# Tuning a nanobody against a charged helical surface

How does a binder grip a surface made mostly of charged side chains? The target, a DUF465 domain-containing protein from Thermodesulfobacteriota, offers helices where glutamates, arginines and lysines surround a few hydrophobic residues. Burying those charges without partners is costly, and the greasy footholds are small.

Target: MEPRDEAIAKILVKESEEFRREMEAHQRYERILEELNRRPHLTPEEEMERKKIQKLKLAGKDRMARMILAYRKAHPEVGS

Starting nanobody: EVQLLESGGGLVQAGDSLRLSCAASGRSLILFNMGWFRQAPGKEREFVAAIDSPRLNTYYADSVKGRFTISRDNAKNTVYLQMNSLKPEDTAIYYCAARRLSSPLDPRLSRAYLYWGQGTQVTVSS

Co-folded model of the target and the binder:
């Protein structure tokens, strides 16, 4: 992640409840995946579940990236 | 492979409050979205409340909105149903249930839920 986007993310953590909720959801997805990955063998059904959870986590990350981009467009002076 | 055990039921008077607990064992509750259902004598099991994680969406049956609150405590591996302003028509066996995080099924549907507790009786007298 570029330094400008990191700076914007820090601002959004402080200023946006929506961004905080997405970041907290992302952290919870990471813990869920860690719990699933602690198992030595997953059934085919469990493997599919893990892949679906990974996709849900990625979708949340995309939403945060879009919020960062929107902020950058509205505040061109930040980090330029 | 997750075992669910409800507790906190009992006999109360109309207008009282009661908190149900659903303790999970065998697996961490972080792996599941959770729901509460109830079944009154002679009636079909009906949806009460659900909480999806990790986005924390909540869902309530119209008959309990504003009176009941679902919550979860992942550190205690427990989900709760806070029931306020209880009415005689809330009398039922209450069941805790768990479904997959990725399930595409409507959280209000009992068939979306894979694991069920044995239930706890709530009786509300007038």
């Amino acid at each position: 992640m570029e330094p400008r986007d990191e700076a914007i993310a820090k601002i959004l953590v402080k200023e946006s409840e929506e961004f905080r909720r997405e970041m907290e959801a992302h952290q919870r997805y990471e813990r869920i995946l860690e719990e699933l990955n602690r198992r030595p063998h997953l059934t085919p059904e469990e493997e599919m579940e893990r892949k679906k959870i990974q996709k849900l986590k990625l979708a949340g990350k995309d939403r945060m990236a879009r919020m960062i981009l929107a902020y950058r467009k509205a505040h061109p002076e930040v980090g330029s | 492979e997750v075992q669910l055990l409800e507790s906190g039921g009992g006999l109360v008077q109309a207008g009282d409050s009661l908190r149900l607990s659903c303790a999970a064992s065998g697996r961490s509750l972080i792996l599941f979205n959770m729901g509460w259902f109830r079944q009154a004598p002679g009636k079909e099991r009906e949806f009460v409340a659900a909480i999806d994680s990790p986005r924390l969406n909540t869902y309530y049956a119209d008959s309990v909105k504003g009176r009941f609150t679902i919550s979860r405590d992942n550190a205690k591996n427990t989900v709760y149903l806070q029931m306020n302003s209880l009415k005689p028509e809330d009398t039922a066996i209450y069941y805790c249930a768990a479904r997959r995080l990725s399930s595409p099924l409507d959280p209000r549907l009992s068939r979306a839920y894979l694991y069920w507790g044995q239930g706890t009786q709530v009786t509300v007298s007038s």

All structures and outcomes here were computed, and none was measured in an assay. Numbering runs sequentially along each chain, without an antibody scheme. Each candidate was built on and compared with the template, meaning the best design so far.

## Candidate 1

R to F at position 100 was predicted to render the binder less potent. In CDR3, R100 had formed a salt bridge with target E45 and lain against E49. The variant had no reliable pose, but a bulky hydrophobic ring seemed a poor neighbour for those carboxylates.

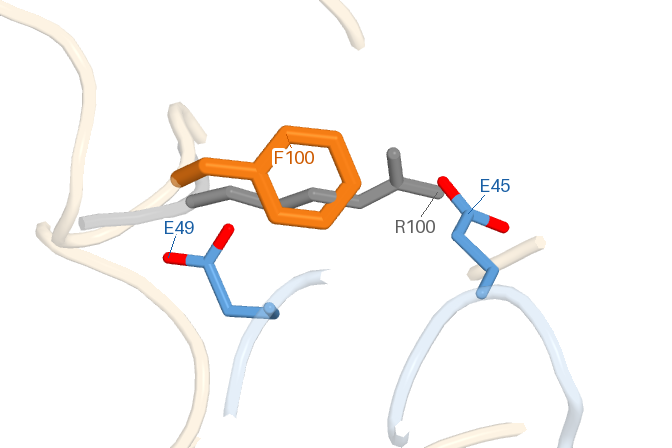
R to F at position 100 beside target E45 and E49, with the old side chain gray, the new one orange and target residues blue. In every panel, a dashed line is a polar contact in that particular model; the discussion ignores those that don't recur across predictions.

## Candidate 2

R to E at position 27, L to Y at 31, R to D at 55 and S to Q at 102: the predicted call was far worse. R27 had sat near the like-charged target R39, L31 had rested on target E35 and L36, R55 had paired with target E22, and S102 had hydrogen-bonded to target E49. With no dependable pose, blame could not be divided.

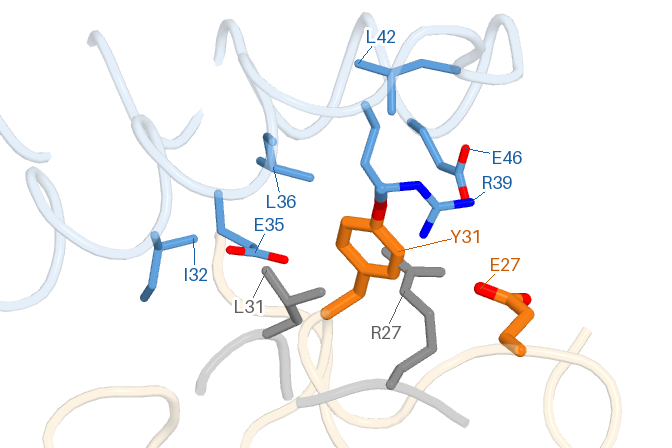
L to Y at position 31 and R to E at 27, with target I32, E35, L36, R39, L42 and E46.

## Candidate 3

Under R to S at position 55, the modelled interface became weaker. This CDR2 arginine had made a salt bridge to target E22, despite lying near target R63. Serine is short and neutral, so losing that pairing plausibly mattered, though the variant could not be placed with confidence.

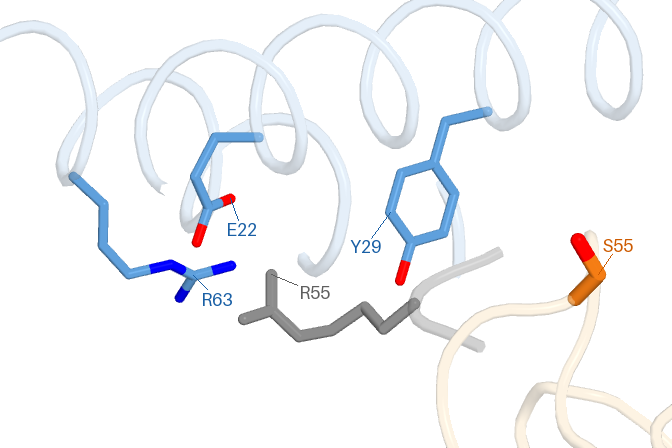
R to S at position 55, laid onto the earlier pose, with target E22, Y29 and R63.

## Candidate 4

What L to Y at position 31 did, basically, was reduce predicted binding. In CDR1, leucine had fitted against target E35 and L36. No convincing pose emerged for tyrosine, whose larger, polar-tipped ring may not have suited that spot.

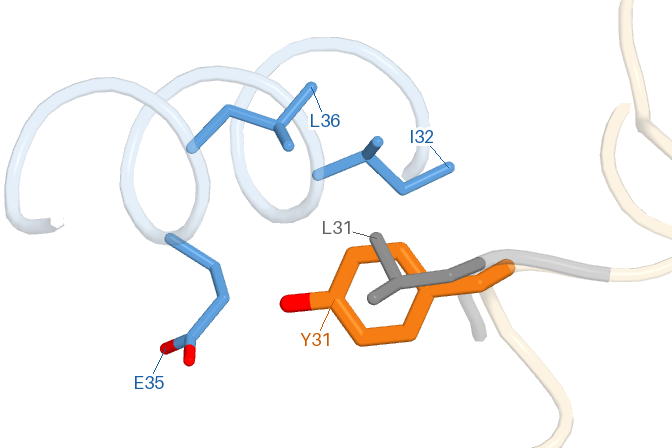
L to Y at position 31, with target I32, E35 and L36.

## Candidate 5

The computed outcome of S to N at position 53 was an improvement. In CDR2, serine had grazed target R28, and asparagine brushed I32 as well. Elsewhere, binder R27 gained a salt bridge with target E46, while binder E1 no longer sat near that like charge. The benefit may therefore have been indirect. N53 entered the template.

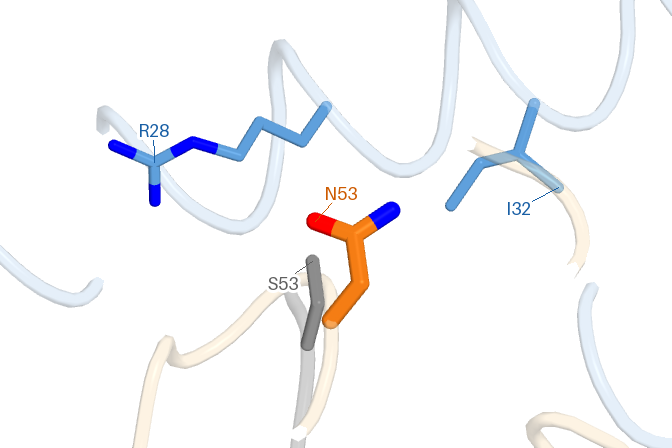
S to N at position 53, with target R28 and I32.

## Candidate 6

P to V at position 54 helped predicted binding. Proline had lain against target A25, R28, Y29 and I32. Valine kept A25, Y29 and the backbone hydrogen bond to R28, while binder L101 lost touch with target I53. Sparser contacts did not explain the gain, though removing proline's ring may have let CDR2 settle better. V54 was carried forward.

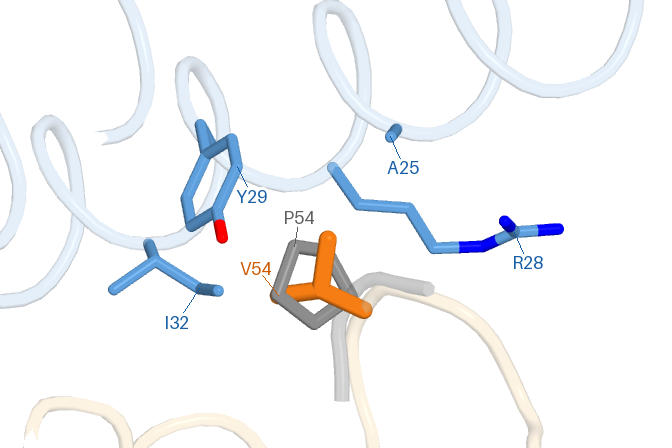
P to V at position 54, with target A25, R28, Y29 and I32.

## Candidate 7

N to S at position 53, V to P at 54, R to E at 55 and S to A at 102 were predicted to render the binder far less potent. This undid both earlier gains, reversed the charge facing target E22 and removed the hydroxyl beside target E49. Any of these could have contributed, and no trustworthy pose remained.

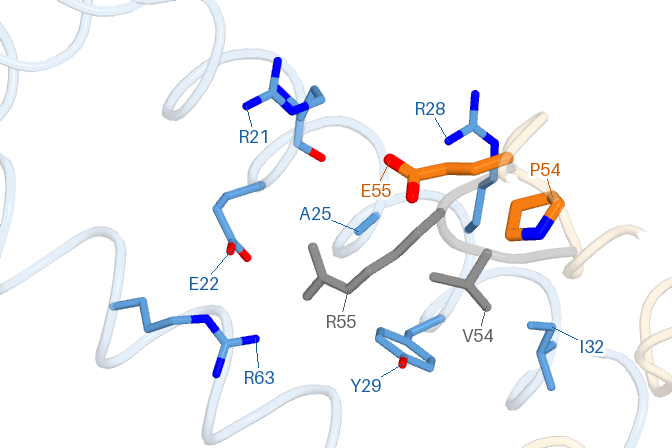
V to P at position 54 and R to E at 55, laid onto the earlier pose, with target residues including E22, A25, R28 and R63.

## Candidate 8

R to D at position 55: the computed call was worse. Arginine had paired with target E22 and rested on A25, whereas aspartate only skimmed target R28. Binder R100 gained packing against target E45. As with serine, giving up the E22 pairing appeared costly when this was the only swap.

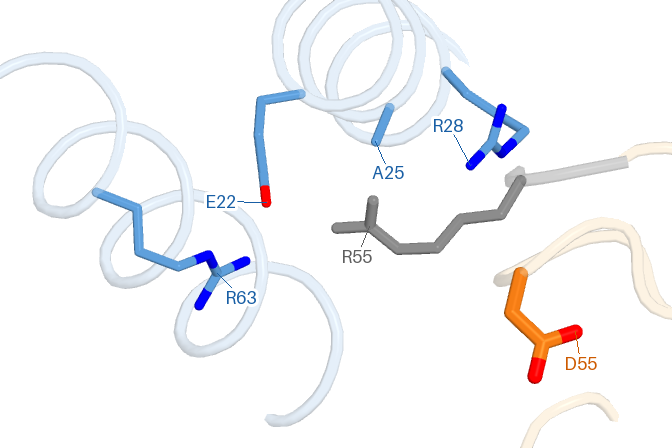
R to D at position 55, with target E22, A25, R28 and R63.

## Candidate 9

Under L to F at position 109, the modelled interface became neither appreciably stronger nor weaker. Neither side chain at this CDR3 position kept steady contact with the target, so the template retained leucine.

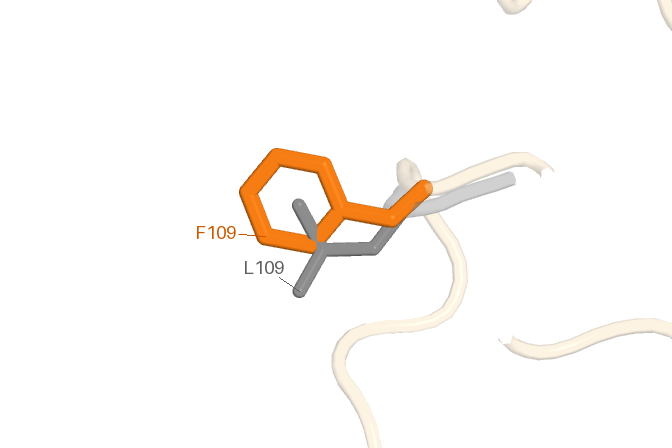
L to F at position 109, with no target residue close enough to be drawn.

## Candidate 10

What V to M at position 54 did was sharply reduce expected binding. Valine had nestled against target A25 and Y29, with its backbone bonded to R28. Methionine gave no credible pose. Since both valine and proline had been accommodated, the space probably called for something compact.

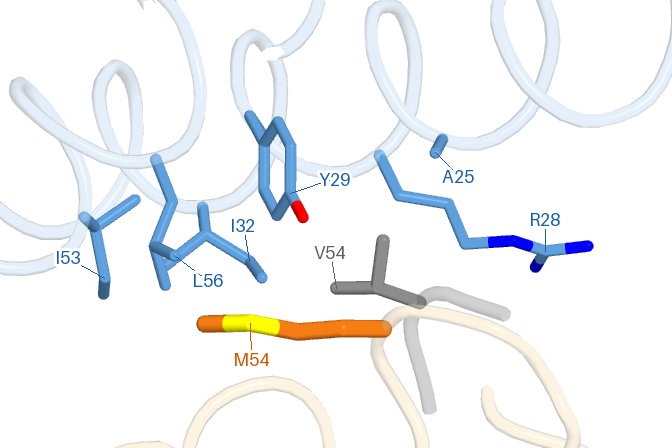
V to M at position 54, with target A25, R28, Y29, I32, I53 and L56.

## Candidate 11

The predicted outcome of R to T at position 100 was essentially no change. Threonine lost the salt bridge to target E45 but still leaned on E49. That bridge thus seemed dispensable here, and a small polar residue may have suited the acidic surroundings where phenylalanine had not. The template kept arginine.

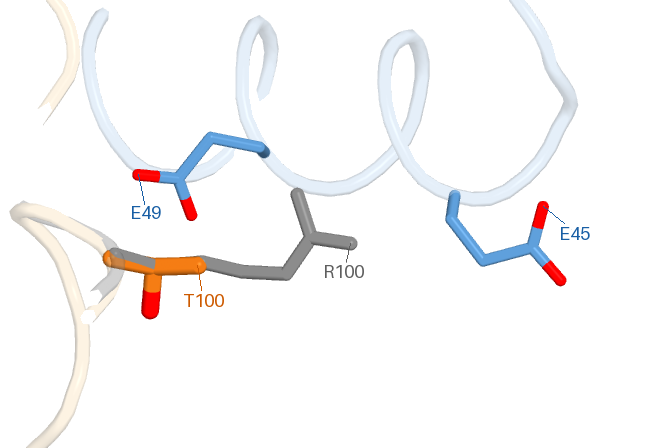
R to T at position 100, with target E45 and E49.

## Candidate 12

N to S at position 53, R to D at 55, S to F at 102 and L to I at 105 together helped predicted binding. S102 had hydrogen-bonded to target E49 and touched K52. F102 gave up those bonds and spread across target E49, K52, I53 and L56. Position 53 stayed marginal, D55 abandoned target E22, and position 105 still had no lasting contact.

The neighbours adjusted too: binder V54 traded target A25 for I53, R100 now formed a salt bridge with target E49, and L101 left target I32. Covering hydrophobic surface with F102 was the likeliest source of the gain, especially as D55 alone had been unfavourable, but no variant isolated it. All four swaps entered the template.

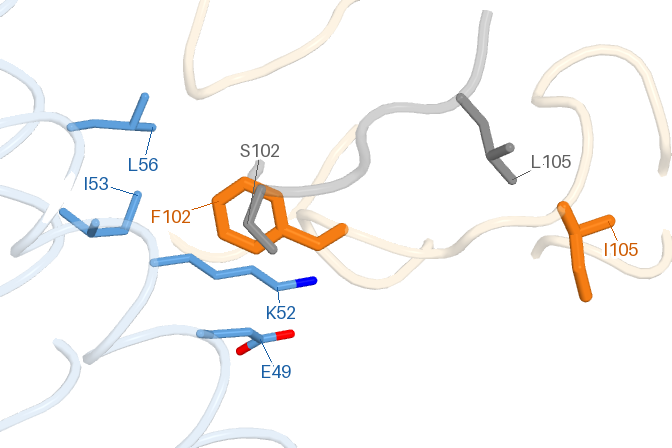
S to F at position 102 and L to I at 105, with target E49, K52, I53 and L56.

## Candidate 13

F to Y at position 102 was predicted to render the binder less potent. Tyrosine kept target E49, K52 and I53 but lost L56, and new packing by binder R100 and L101 did not compensate. The added hydroxyl probably fitted poorly on this hydrophobic patch.

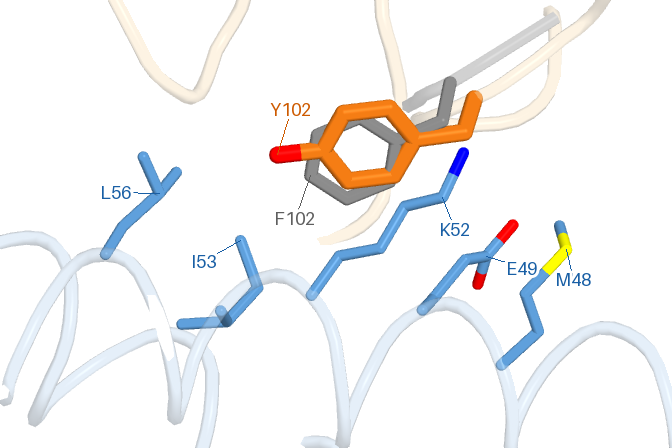
F to Y at position 102, with target M48, E49, K52, I53 and L56.

## Candidate 14

L to F at position 109, now on the newer template: the predicted call was no real difference. Both side chains again lacked any persistent target contact, and leucine stayed.

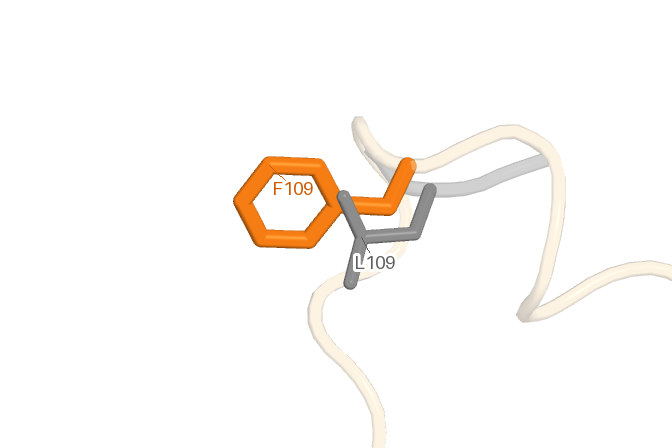
L to F at position 109, with no target residue near enough to show.

## Candidate 15

Under S to F at position 53, L to R at 56, R to H at 100 and F to K at 102, the modelled interface became far weaker. The binder adopted a different pose, with F53 moving onto target E35 and L36. Binder position 56 lost target R28, and H100 lost the pairing with target E49. K102 touched target L56 and made a backbone hydrogen bond to R28, but sat near the like-charged K52. No single swap could be held responsible.

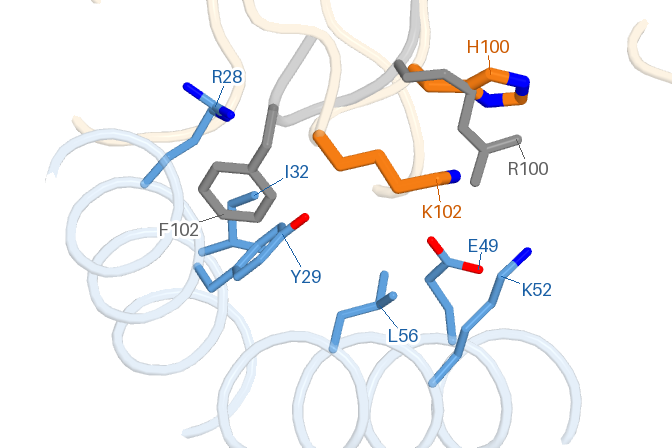
F to K at position 102 and R to H at 100, with the old binder laid onto the new pose and target R28, Y29, I32, E49, K52 and L56.

## Candidate 16

What R to Y at position 100 did was greatly reduce predicted binding. Tyrosine lay against target E45 and E49 but could not replace arginine's salt bridge to E49. Binder L101 and F102 gained backbone hydrogen bonds to E49, evidently too little to offset a bulky, uncharged ring among acids.

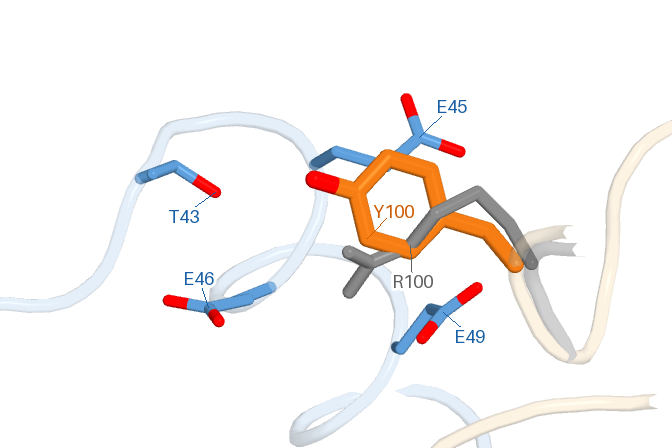
R to Y at position 100, with target T43, E45, E46 and E49.

## Candidate 17

The computed outcome of R to L at position 100 was a large loss. Leucine rested on target E45, the E49 salt bridge disappeared, and binder V54 lost target I53, although the same backbone bonds to E49 appeared. Large hydrophobic groups again seemed mismatched to these glutamates. Threonine, tolerated earlier, was never tried on this template.

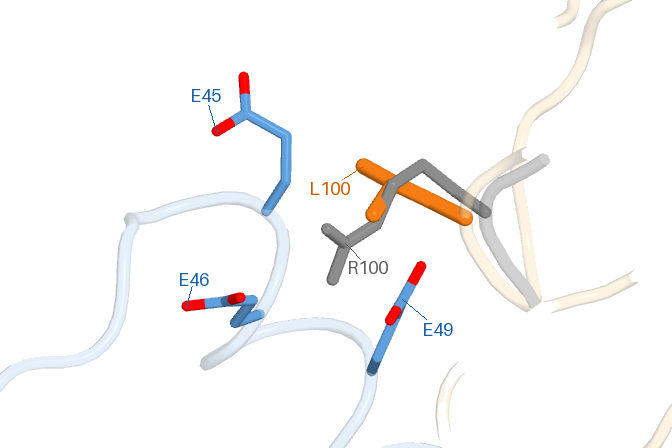
R to L at position 100, with target E45, E46 and E49.

## What this target wants

The best design was candidate 12, carrying V54, D55, F102 and I105. Its predicted binding was far better than the start's, though the modelled interface was only moderately confident.

Final nanobody: EVQLLESGGGLVQAGDSLRLSCAASGRSLILFNMGWFRQAPGKEREFVAAIDSVDLNTYYADSVKGRFTISRDNAKNTVYLQMNSLKPEDTAIYYCAARRLFSPIDPRLSRAYLYWGQGTQVTVSS

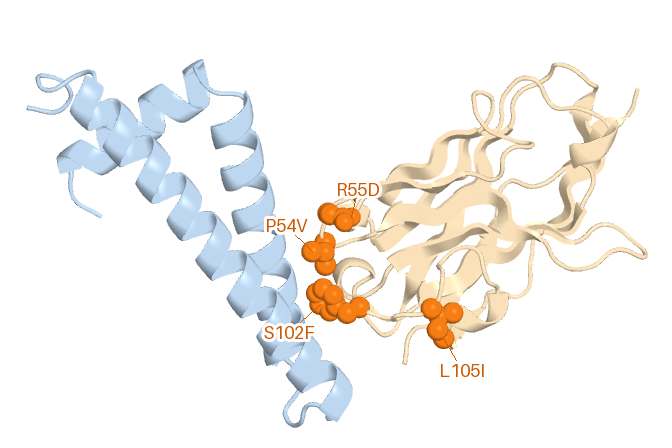
The whole final complex, with the target pale blue, the binder pale orange and side chains that differ from the start as orange spheres.

The predictions favor hydrophobic side chains of the right size on the target's nonpolar patches. Binder F102 covered target I53 and L56 along with E49 and K52, and did better than tyrosine. Compact V54 touched target I53 and bonded through its backbone to R28, against which binder L56 also lay. In CDR1, S28, I30 and L31 spanned target R31, I32, E35 and L36. Beside target E45 and E49, the predictions favor arginine at binder position 100, with threonine tolerated in an earlier template.

They disfavor F, Y or L at binder position 100, methionine at 54 and tyrosine at 31. Replacing R55 alone was also unfavourable, so D55 is supported only together with its companion swaps. Positions 105 and 109 made no steady contact and offered little to work with.